Mutating a minibinder against the flavin reductase RutF

The target is the NADH-FMN oxidoreductase RutF, a flavin reductase of the DIM6/NTAB family from Hyphomicrobiales.

Target sequence: MDQTAAAAIDPKLFRNVMSRFASGVTVVAVQTENGVRAMTANAFLSGSLNPPLTVVSVAKRAHMHPVLSEAKTYSISFLAREQEDLSNLFAGRKVEGAKAEFFDFHGAPALEGALAHIALTPHDVHECGDHSLFLGEVRGMQAKGGTPLLYYASAYHHLATEPESTTHKVANFW

Starting minibinder sequence: MEYKMTVKDEEPNFVKYEVEANGKTYIGTINYDPEIKMYAAKIYDADEEDDEQQEFTFVKTKEQAINTFLEILQ

Predicted complex (target, then binder):
Amino acid sequence: MDQTAAAAIDPKLFRNVMSRFASGVTVVAVQTENGVRAMTANAFLSGSLNPPLTVVSVAKRAHMHPVLSEAKTYSISFLAREQEDLSNLFAGRKVEGAKAEFFDFHGAPALEGALAHIALTPHDVHECGDHSLFLGEVRGMQAKGGTPLLYYASAYHHLATEPESTTHKVANFW
Amino acid sequence: MEYKMTVKDEEPNFVKYEVEANGKTYIGTINYDPEIKMYAAKIYDADEEDDEQQEFTFVKTKEQAINTFLEILQ
């Protein structure tokens, strides 16, 4: 055994620390012959503009991993504030009138009502420890006005008061 | 594959199963939305720690929902 055993990171601490990086909530979805397979994910980033790429990190043990590995197309939907009730559905709790409806968006099943949709084709897959990074090339995208469902500190949040028009603008990071 | 499936909770648009397979206990749930006539199905290991990535399957029939449990547990 070498010295790295003394530096092992507690998985609960890892998750707790990572949860401090506030994010939106996404749904990754694939159409299969047996229905739409879907998974929530907040390990998402835009990746690249030229070519237009997204990245989503998916655990190798997730049942979605082999499904996504074989997919010809898939979507990423950004959840809107009004879609927080879907968290109960995703957790397998009873919901009155499940609100998850998917529509065809450039050949991929996209989640109705989301703040934004991205349709993707596989670009590459990279190993990342116990996860794989799925790079997808954008084939279509759209967004609507509204506010996001946020994830922070292992809980869902919403924007409190949006900045007034007099707040300074932040440059696009691209 | 040998399995045993027991209803643990049932309501008009929701059912929860306990599924015993592979020496483990799983929880399978199915929600039905009568407005869009679709089922949302999820199955997970009863003893595993939950995390931020939640998986589900969206299907047209209850039979398909149950079949996804069996496919996942294979």
């Amino acid at each position: 055994m070498d010295q790295t055993a003394a530096a092992a990171i507690d998985p609960k601490l890892f998750r707790n620390v990572m949860s401090r990086f506030a994010s939106g909530v996404t749904v990754v979805a694939v159409q299969t012959e047996n229905g739409v397979r879907a998974m929530t994910a907040n390990a998402f980033l835009s990746g690249s503009l030229n070519p237009p790429l997204t990245v989503v990190s998916v655990a190798k043990r997730a049942h979605m991993h082999p499904v996504l590995s074989e997919a010809k197309t898939y979507s990423i939907s950004f959840l809107a504030r009004e879609q927080e009730d879907l968290s109960n559905l995703f957790a397998g709790r009873k919901v009155e009138g499940a609100k998850a409806e998917f529509f065809d968006f450039h050949g991929a099943p996209a989640l109705e009502g989301a703040l934004a949709h991205i349709a993707l084709t596989p670009h590459d897959v990279h190993e990342c420890g116990d996860h794989s990074l799925f790079l997808g090339e954008v084939r279509g995208m759209q967004a609507k006005g509204g506010t996001p469902l946020l994830y922070y500190a292992s809980a869902y949040h919403h924007l409190a008061t949006e900045p007034e028009s007099t707040t300074h603008k932040v440059a696009n990071f691209w | 594959m040998e399995y045993k499936m027991t209803v643990k909770d049932e309501e008009p648009n929701f059912v929860k199963y306990e599924v015993e397979a592979n020496g483990k206990t799983y929880i399978g749930t199915i929600n039905y939305d009568p407005e869009i006539k679709m089922y949302a199905a999820k199955i997970y290991d009863a003893d595993e720690e939950d995390d931020e990535q939640q998986e589900f399957t969206f299907v047209k029939t209850k039979e398909q929902a149950i079949n996804t449990f069996l496919e996942i547990l294979q």

All structures here are computed, so every effect on binding is a prediction and not a measurement.

Round 1 tries Q54->E in a binder loop, where the glutamine hydrogen-bonds to target T40 through its backbone and rests against target F90. The mutation is predicted to be neutral, and the starting design remains the running best. Glutamate keeps these contacts and adds target A91. Backbone bonds need no particular side chain, which may explain the tolerance.

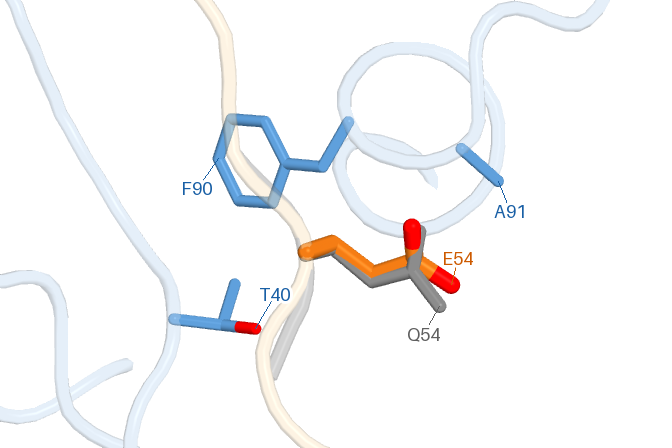
Q54->E beside target T40, F90 and A91, with the old side chain gray, the new one orange and target residues blue. Throughout, dashed lines are the polar contacts of just the one model drawn; only those that persist from model to model count as bonds in the text.

Round 2 makes E49->D at a binder loop position with no lasting hold on the target. The calculation shows no preference, so E49 stays. The shorter aspartate also finds no steady partner.

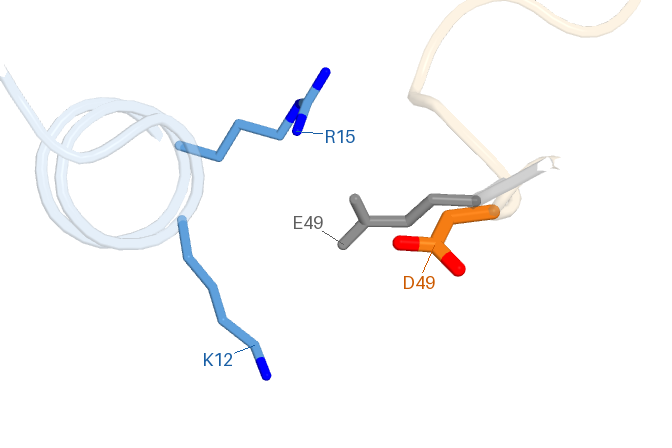
E49->D with target K12 and R15.

Round 3 reverses the charge of the same unengaged residue with E49->R. This is predicted to be harmless but no improvement, and it is dropped. Arginine makes no stable contact either, suggesting that charge matters little here.

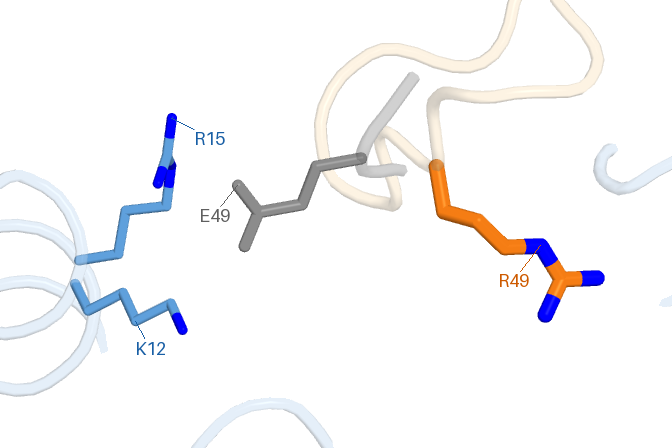
E49->R with target K12 and R15.

Round 4 tests F56->L in the binder's fifth strand. The phenylalanine pairs backbones with target A38, and its ring lies against target A38, F90 and F102. The mutation is predicted to boost binding and gives a new running best. Leucine preserves the pairing and touches target L89 and F90, while binder F58 now reaches target A38. A smaller side chain may let the strand settle more comfortably.

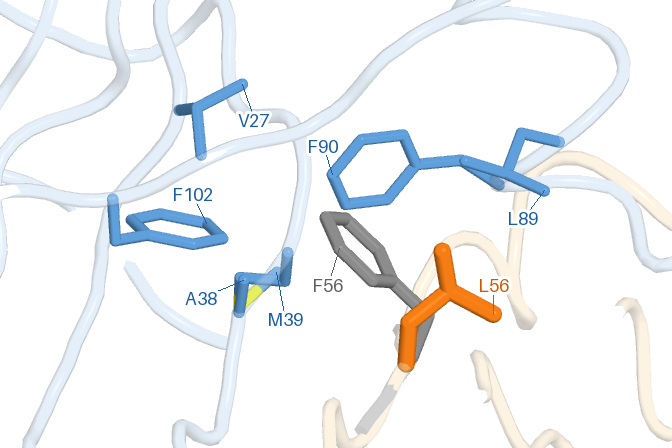
F56->L among target A38, L89, F90 and F102.

Round 5 introduces F14->Y in the binder's second strand, where the ring leans on target K94. The predicted effect is neutral, and F14 is retained. Tyrosine adds contact with target R93 and a hydrogen bond to the backbone of target G92, perhaps only replacing bonds to water.

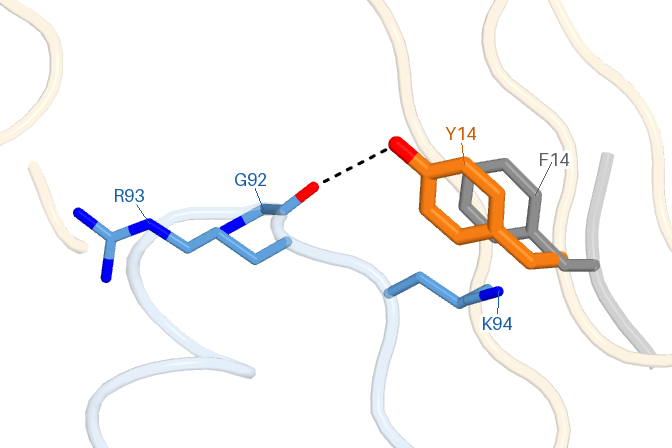
F14->Y near target G92, R93 and K94.

Round 6 applies D51->L to a binder loop residue lacking any steady target contact. It is expected neither to help nor to hurt, and is set aside. Leucine lies against target R61 and hydrogen-bonds to it through the backbone, but these new contacts bring no evident gain.

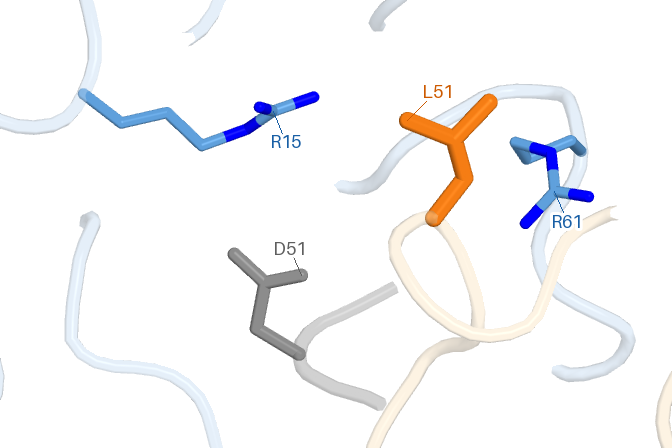
D51->L with target R15 and R61, the old binder overlaid on the new pose.

Round 7 makes K42->V in the binder's fourth strand. The lysine runs along target F90, A91 and G92 and hydrogen-bonds to the F90 backbone. The calculation favors the mutation, which joins the running best. Valine gives up that bond but still touches target F90 and G92. Its compact, branched shape suits strands, and it probably fits here without the cost of partly burying a charge.

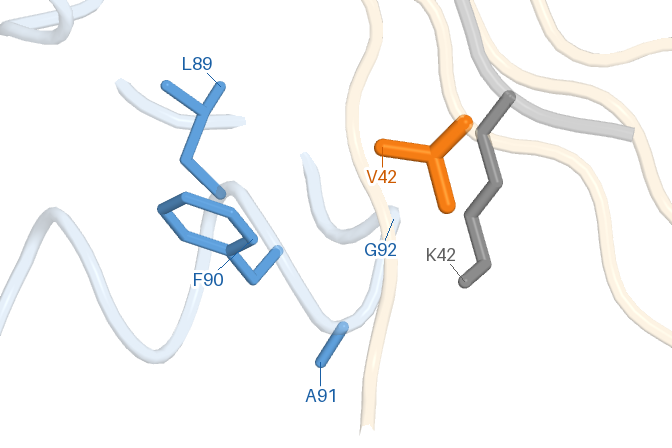
K42->V against target L89, F90, A91 and G92.

Round 8 tries E55->K in the binder's fifth strand. The glutamate contacts target M39, A62, H63 and M64 and hydrogen-bonds to the backbone of the last two. The mutation is predicted to diminish binding sharply and is rejected. Lysine still touches target H63 and M64, but loses the bonds and brings a positive charge near target R37. Both effects probably contribute, since lysine cannot accept hydrogen bonds as a carboxylate does.

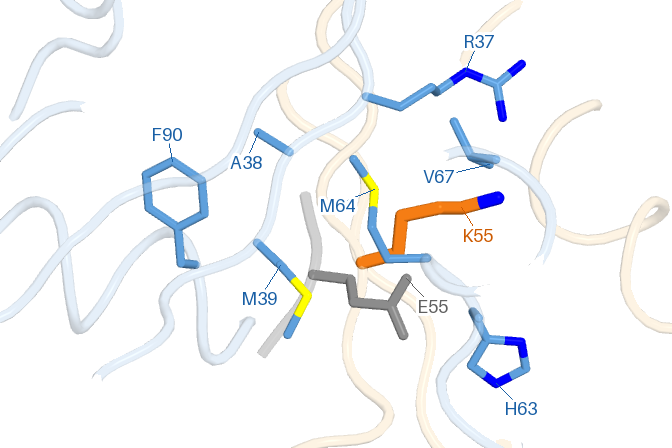
E55->K among target R37, M39, H63 and M64.

Round 9 revisits Q54->E in the current binder, whose loop glutamine bonds to target T40 through its backbone and touches target F90 and A91. The prediction is again neutral, so Q54 stays. The similarly shaped glutamate reproduces all these contacts.

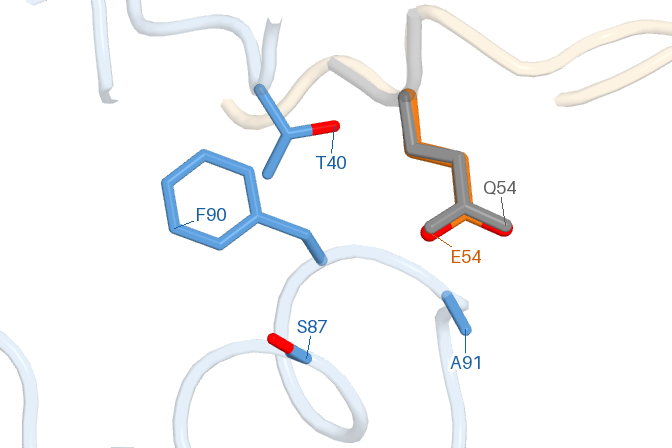
Q54->E with target T40, S87, F90 and A91.

Round 10 tests Q53->V in the same binder loop. This glutamine touches target M39 and V58 and hydrogen-bonds to the backbone of target S57 and A59. The calculation neither favors nor disfavors the mutation, and the running best stands. Valine loses those contacts and only grazes target F90 and A91, so the glutamine's bonds appear dispensable.

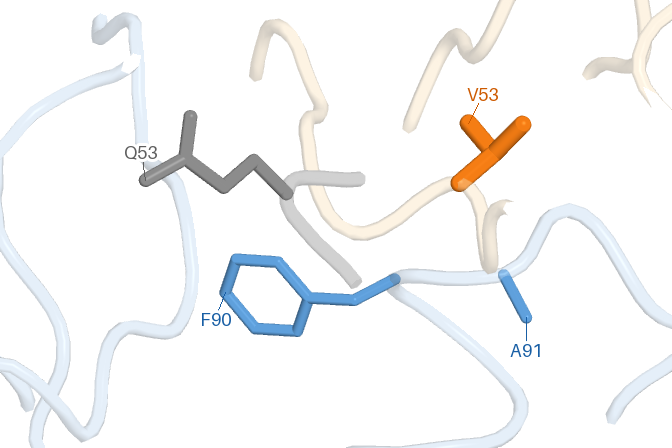
Q53->V with target F90 and A91, the old binder overlaid on the new pose.

Round 11 makes V42->L, where the binder's fourth-strand valine meets target F90 and G92. This is predicted to be strongly deleterious, and V42 is kept. Leucine touches the same residues, so the contacts alone do not explain the drop. Given that valine also outperforms lysine, the site may prefer a short side chain.

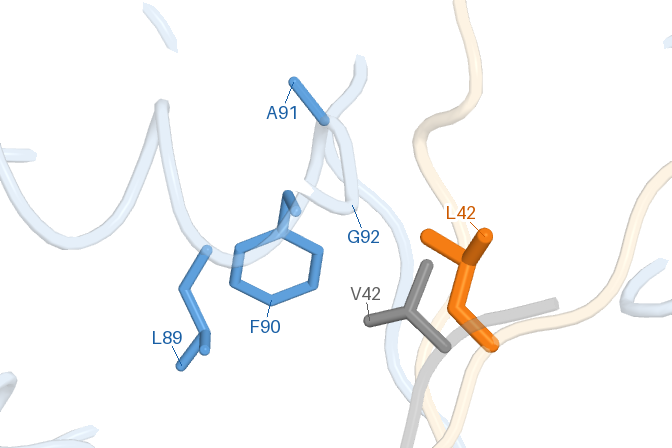
V42->L against target L89, F90, A91 and G92.

Round 12 tries Q53->M, replacing the binder loop glutamine that reaches target M39, S57, V58 and A59. The mutation is predicted to be neutral and is not adopted. Methionine lies instead along target A59, R61 and A62. This position seems able to change partners with little consequence.

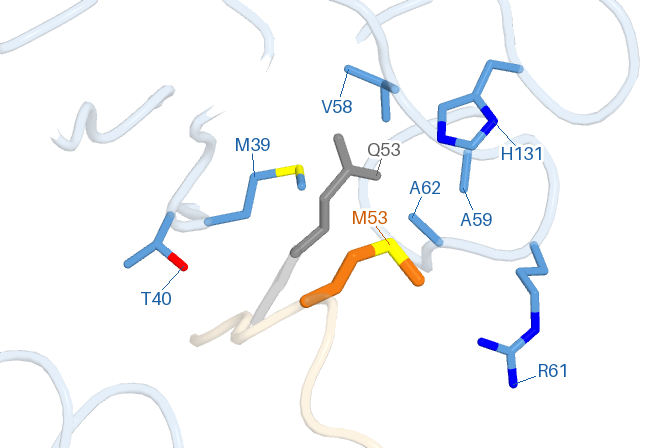
Q53->M near target M39, V58, A59, R61 and A62.

Round 13 introduces E55->R, removing the fifth-strand carboxylate that bonds to the backbone of target H63 and M64. It is expected to hurt badly, so the binder keeps E55. Arginine touches target R37 and H63 without restoring those bonds. As with lysine, lost hydrogen bonds and repulsion from target R37 are the likely causes.

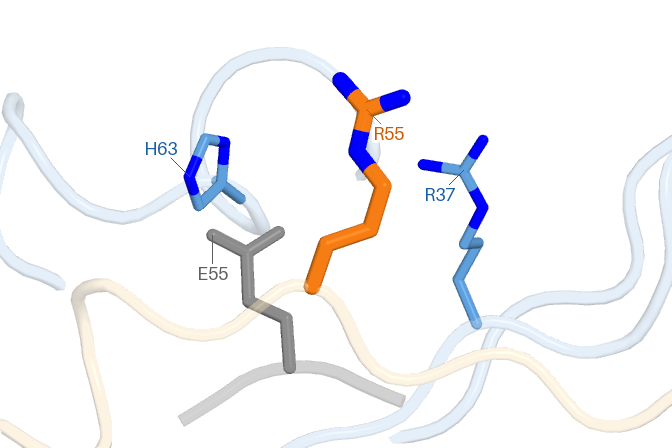
E55->R with target R37 and H63, the old binder overlaid on the new pose.

Round 14 applies D33->S in the binder's third strand, where aspartate touches target G97 and A98. The calculation is indifferent, and D33 remains. Serine just brushes target A98 and K99, suggesting that this edge contact contributes little.

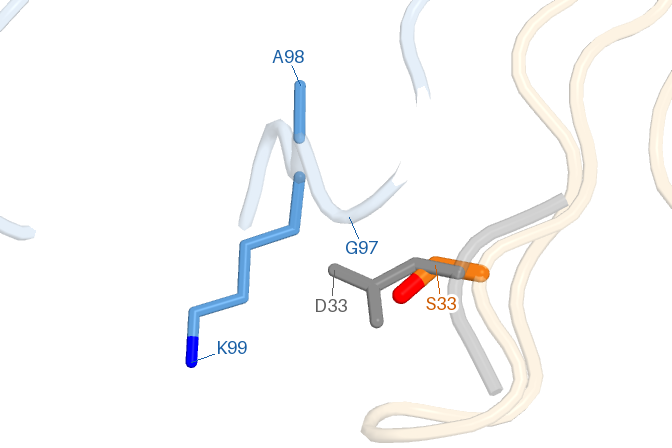
D33->S beside target G97, A98 and K99.

Round 15 makes L56->A in the binder's fifth strand, where leucine pairs backbones with target A38 and touches target L89 and F90. The mutation is predicted to be beneficial and enters the running best. Alanine retains the pairing and the F90 contact, while binder F58 gains target A38 and L89. The trend from phenylalanine through leucine to alanine suggests that bulk here hinders a close fit.

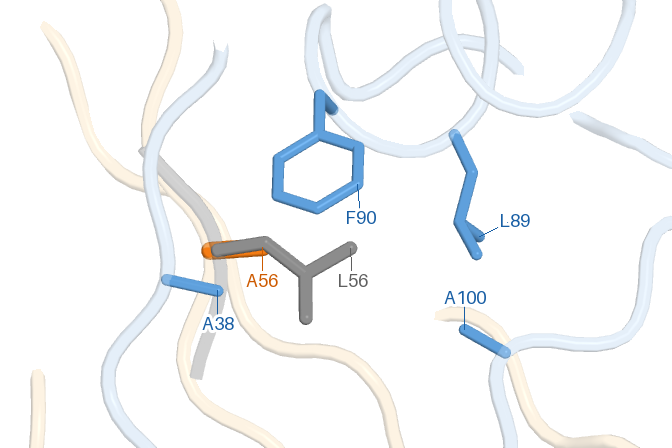
L56->A among target A38, L89, F90 and A100.

Round 16 combines F14->Y, E48->I and Q54->M. In the binder's second strand, F14 leans on target K94. In its loop, E48 forms a salt bridge with target R61, and Q54 bonds to target T40 through its backbone while touching target F90 and A91. The set is predicted to be helpful, and all three are carried forward.

Binder Y14 bonds to the backbone of target G92 and touches target R93 and K94, while binder I48 has no steady partner. Binder M54 keeps the backbone pairing with target T40 and fits against target T40, S87, F90 and A91, a surface that plausibly suits a flexible nonpolar chain. No single mutation can be credited, since F14->Y alone was neutral earlier and the others are untested separately.

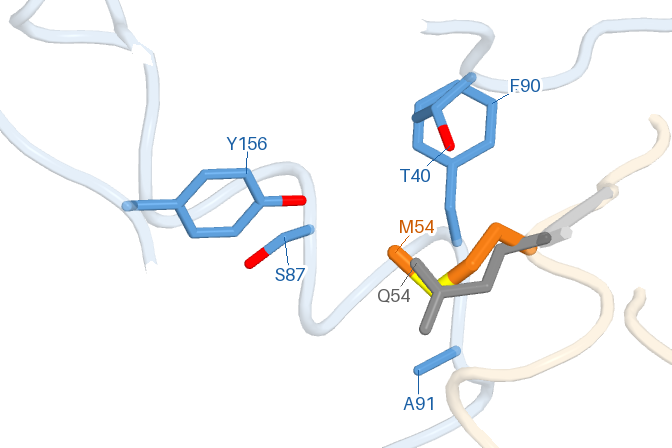
Q54->M among target T40, S87, F90, A91 and Y156.

Round 17 tests A40->L in the binder's fourth strand, where alanine sits against target L89. The calculation strongly disfavors it, so A40 stays. Leucine still touches target L89, but binder N31 loses its packing against target V95, and binder D33 and E35 lose touch with target K99. The extra bulk may push that target loop away.

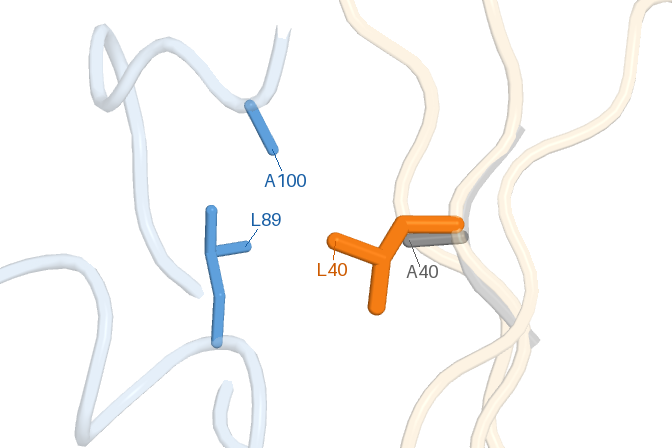
A40->L with target L89 and A100.

The best design overall comes from round 16 and is predicted to bind far better than the start, with a confidently modeled interface. It carries F14->Y, K42->V, E48->I, Q54->M and F56->A.

Final sequence: MEYKMTVKDEEPNYVKYEVEANGKTYIGTINYDPEIKMYAAVIYDADIEDDEQMEATFVKTKEQAINTFLEILQ

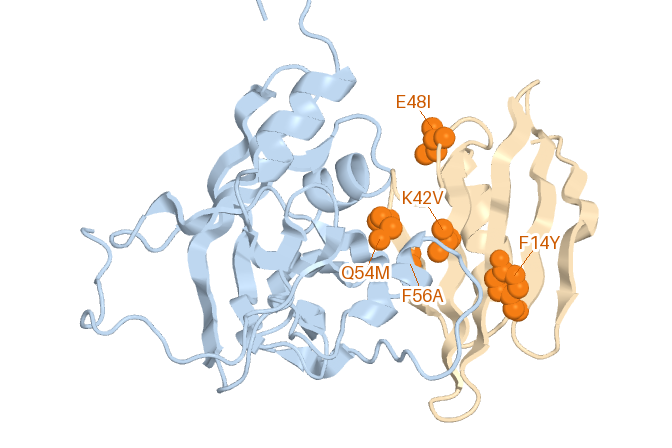
The final complex, with the target pale blue, the binder pale orange and side chains that differ from the start as orange spheres.

The predictions favor a binder that pairs its backbone at positions 54, 56 and 58 with target T40, A38 and V36. Around target L89 to G92, they favor small side chains: alanine at binder positions 40 and 56 and valine at 42. Larger nonpolar groups fit nearby, with binder F58 against target A38, L89, F90, A100 and F102, and binder M54 against target F90 and A91, though neither is tested alone.

On the polar side, the models favor glutamate at binder position 55, bonding to the backbone of target H63 and M64. Binder Y14, T29 and N31 bond to the backbone of the target loop from G92 to V95, and binder E11 pairs with target K94, although their individual worth is not established. Binder positions 33, 49, 51 and 53 tolerate the substitutions tried without gaining from them. Above all, the predictions argue against a positive charge at binder position 55 and extra bulk at 40, 42 or 56, even where a larger hydrophobic residue looks like a natural match.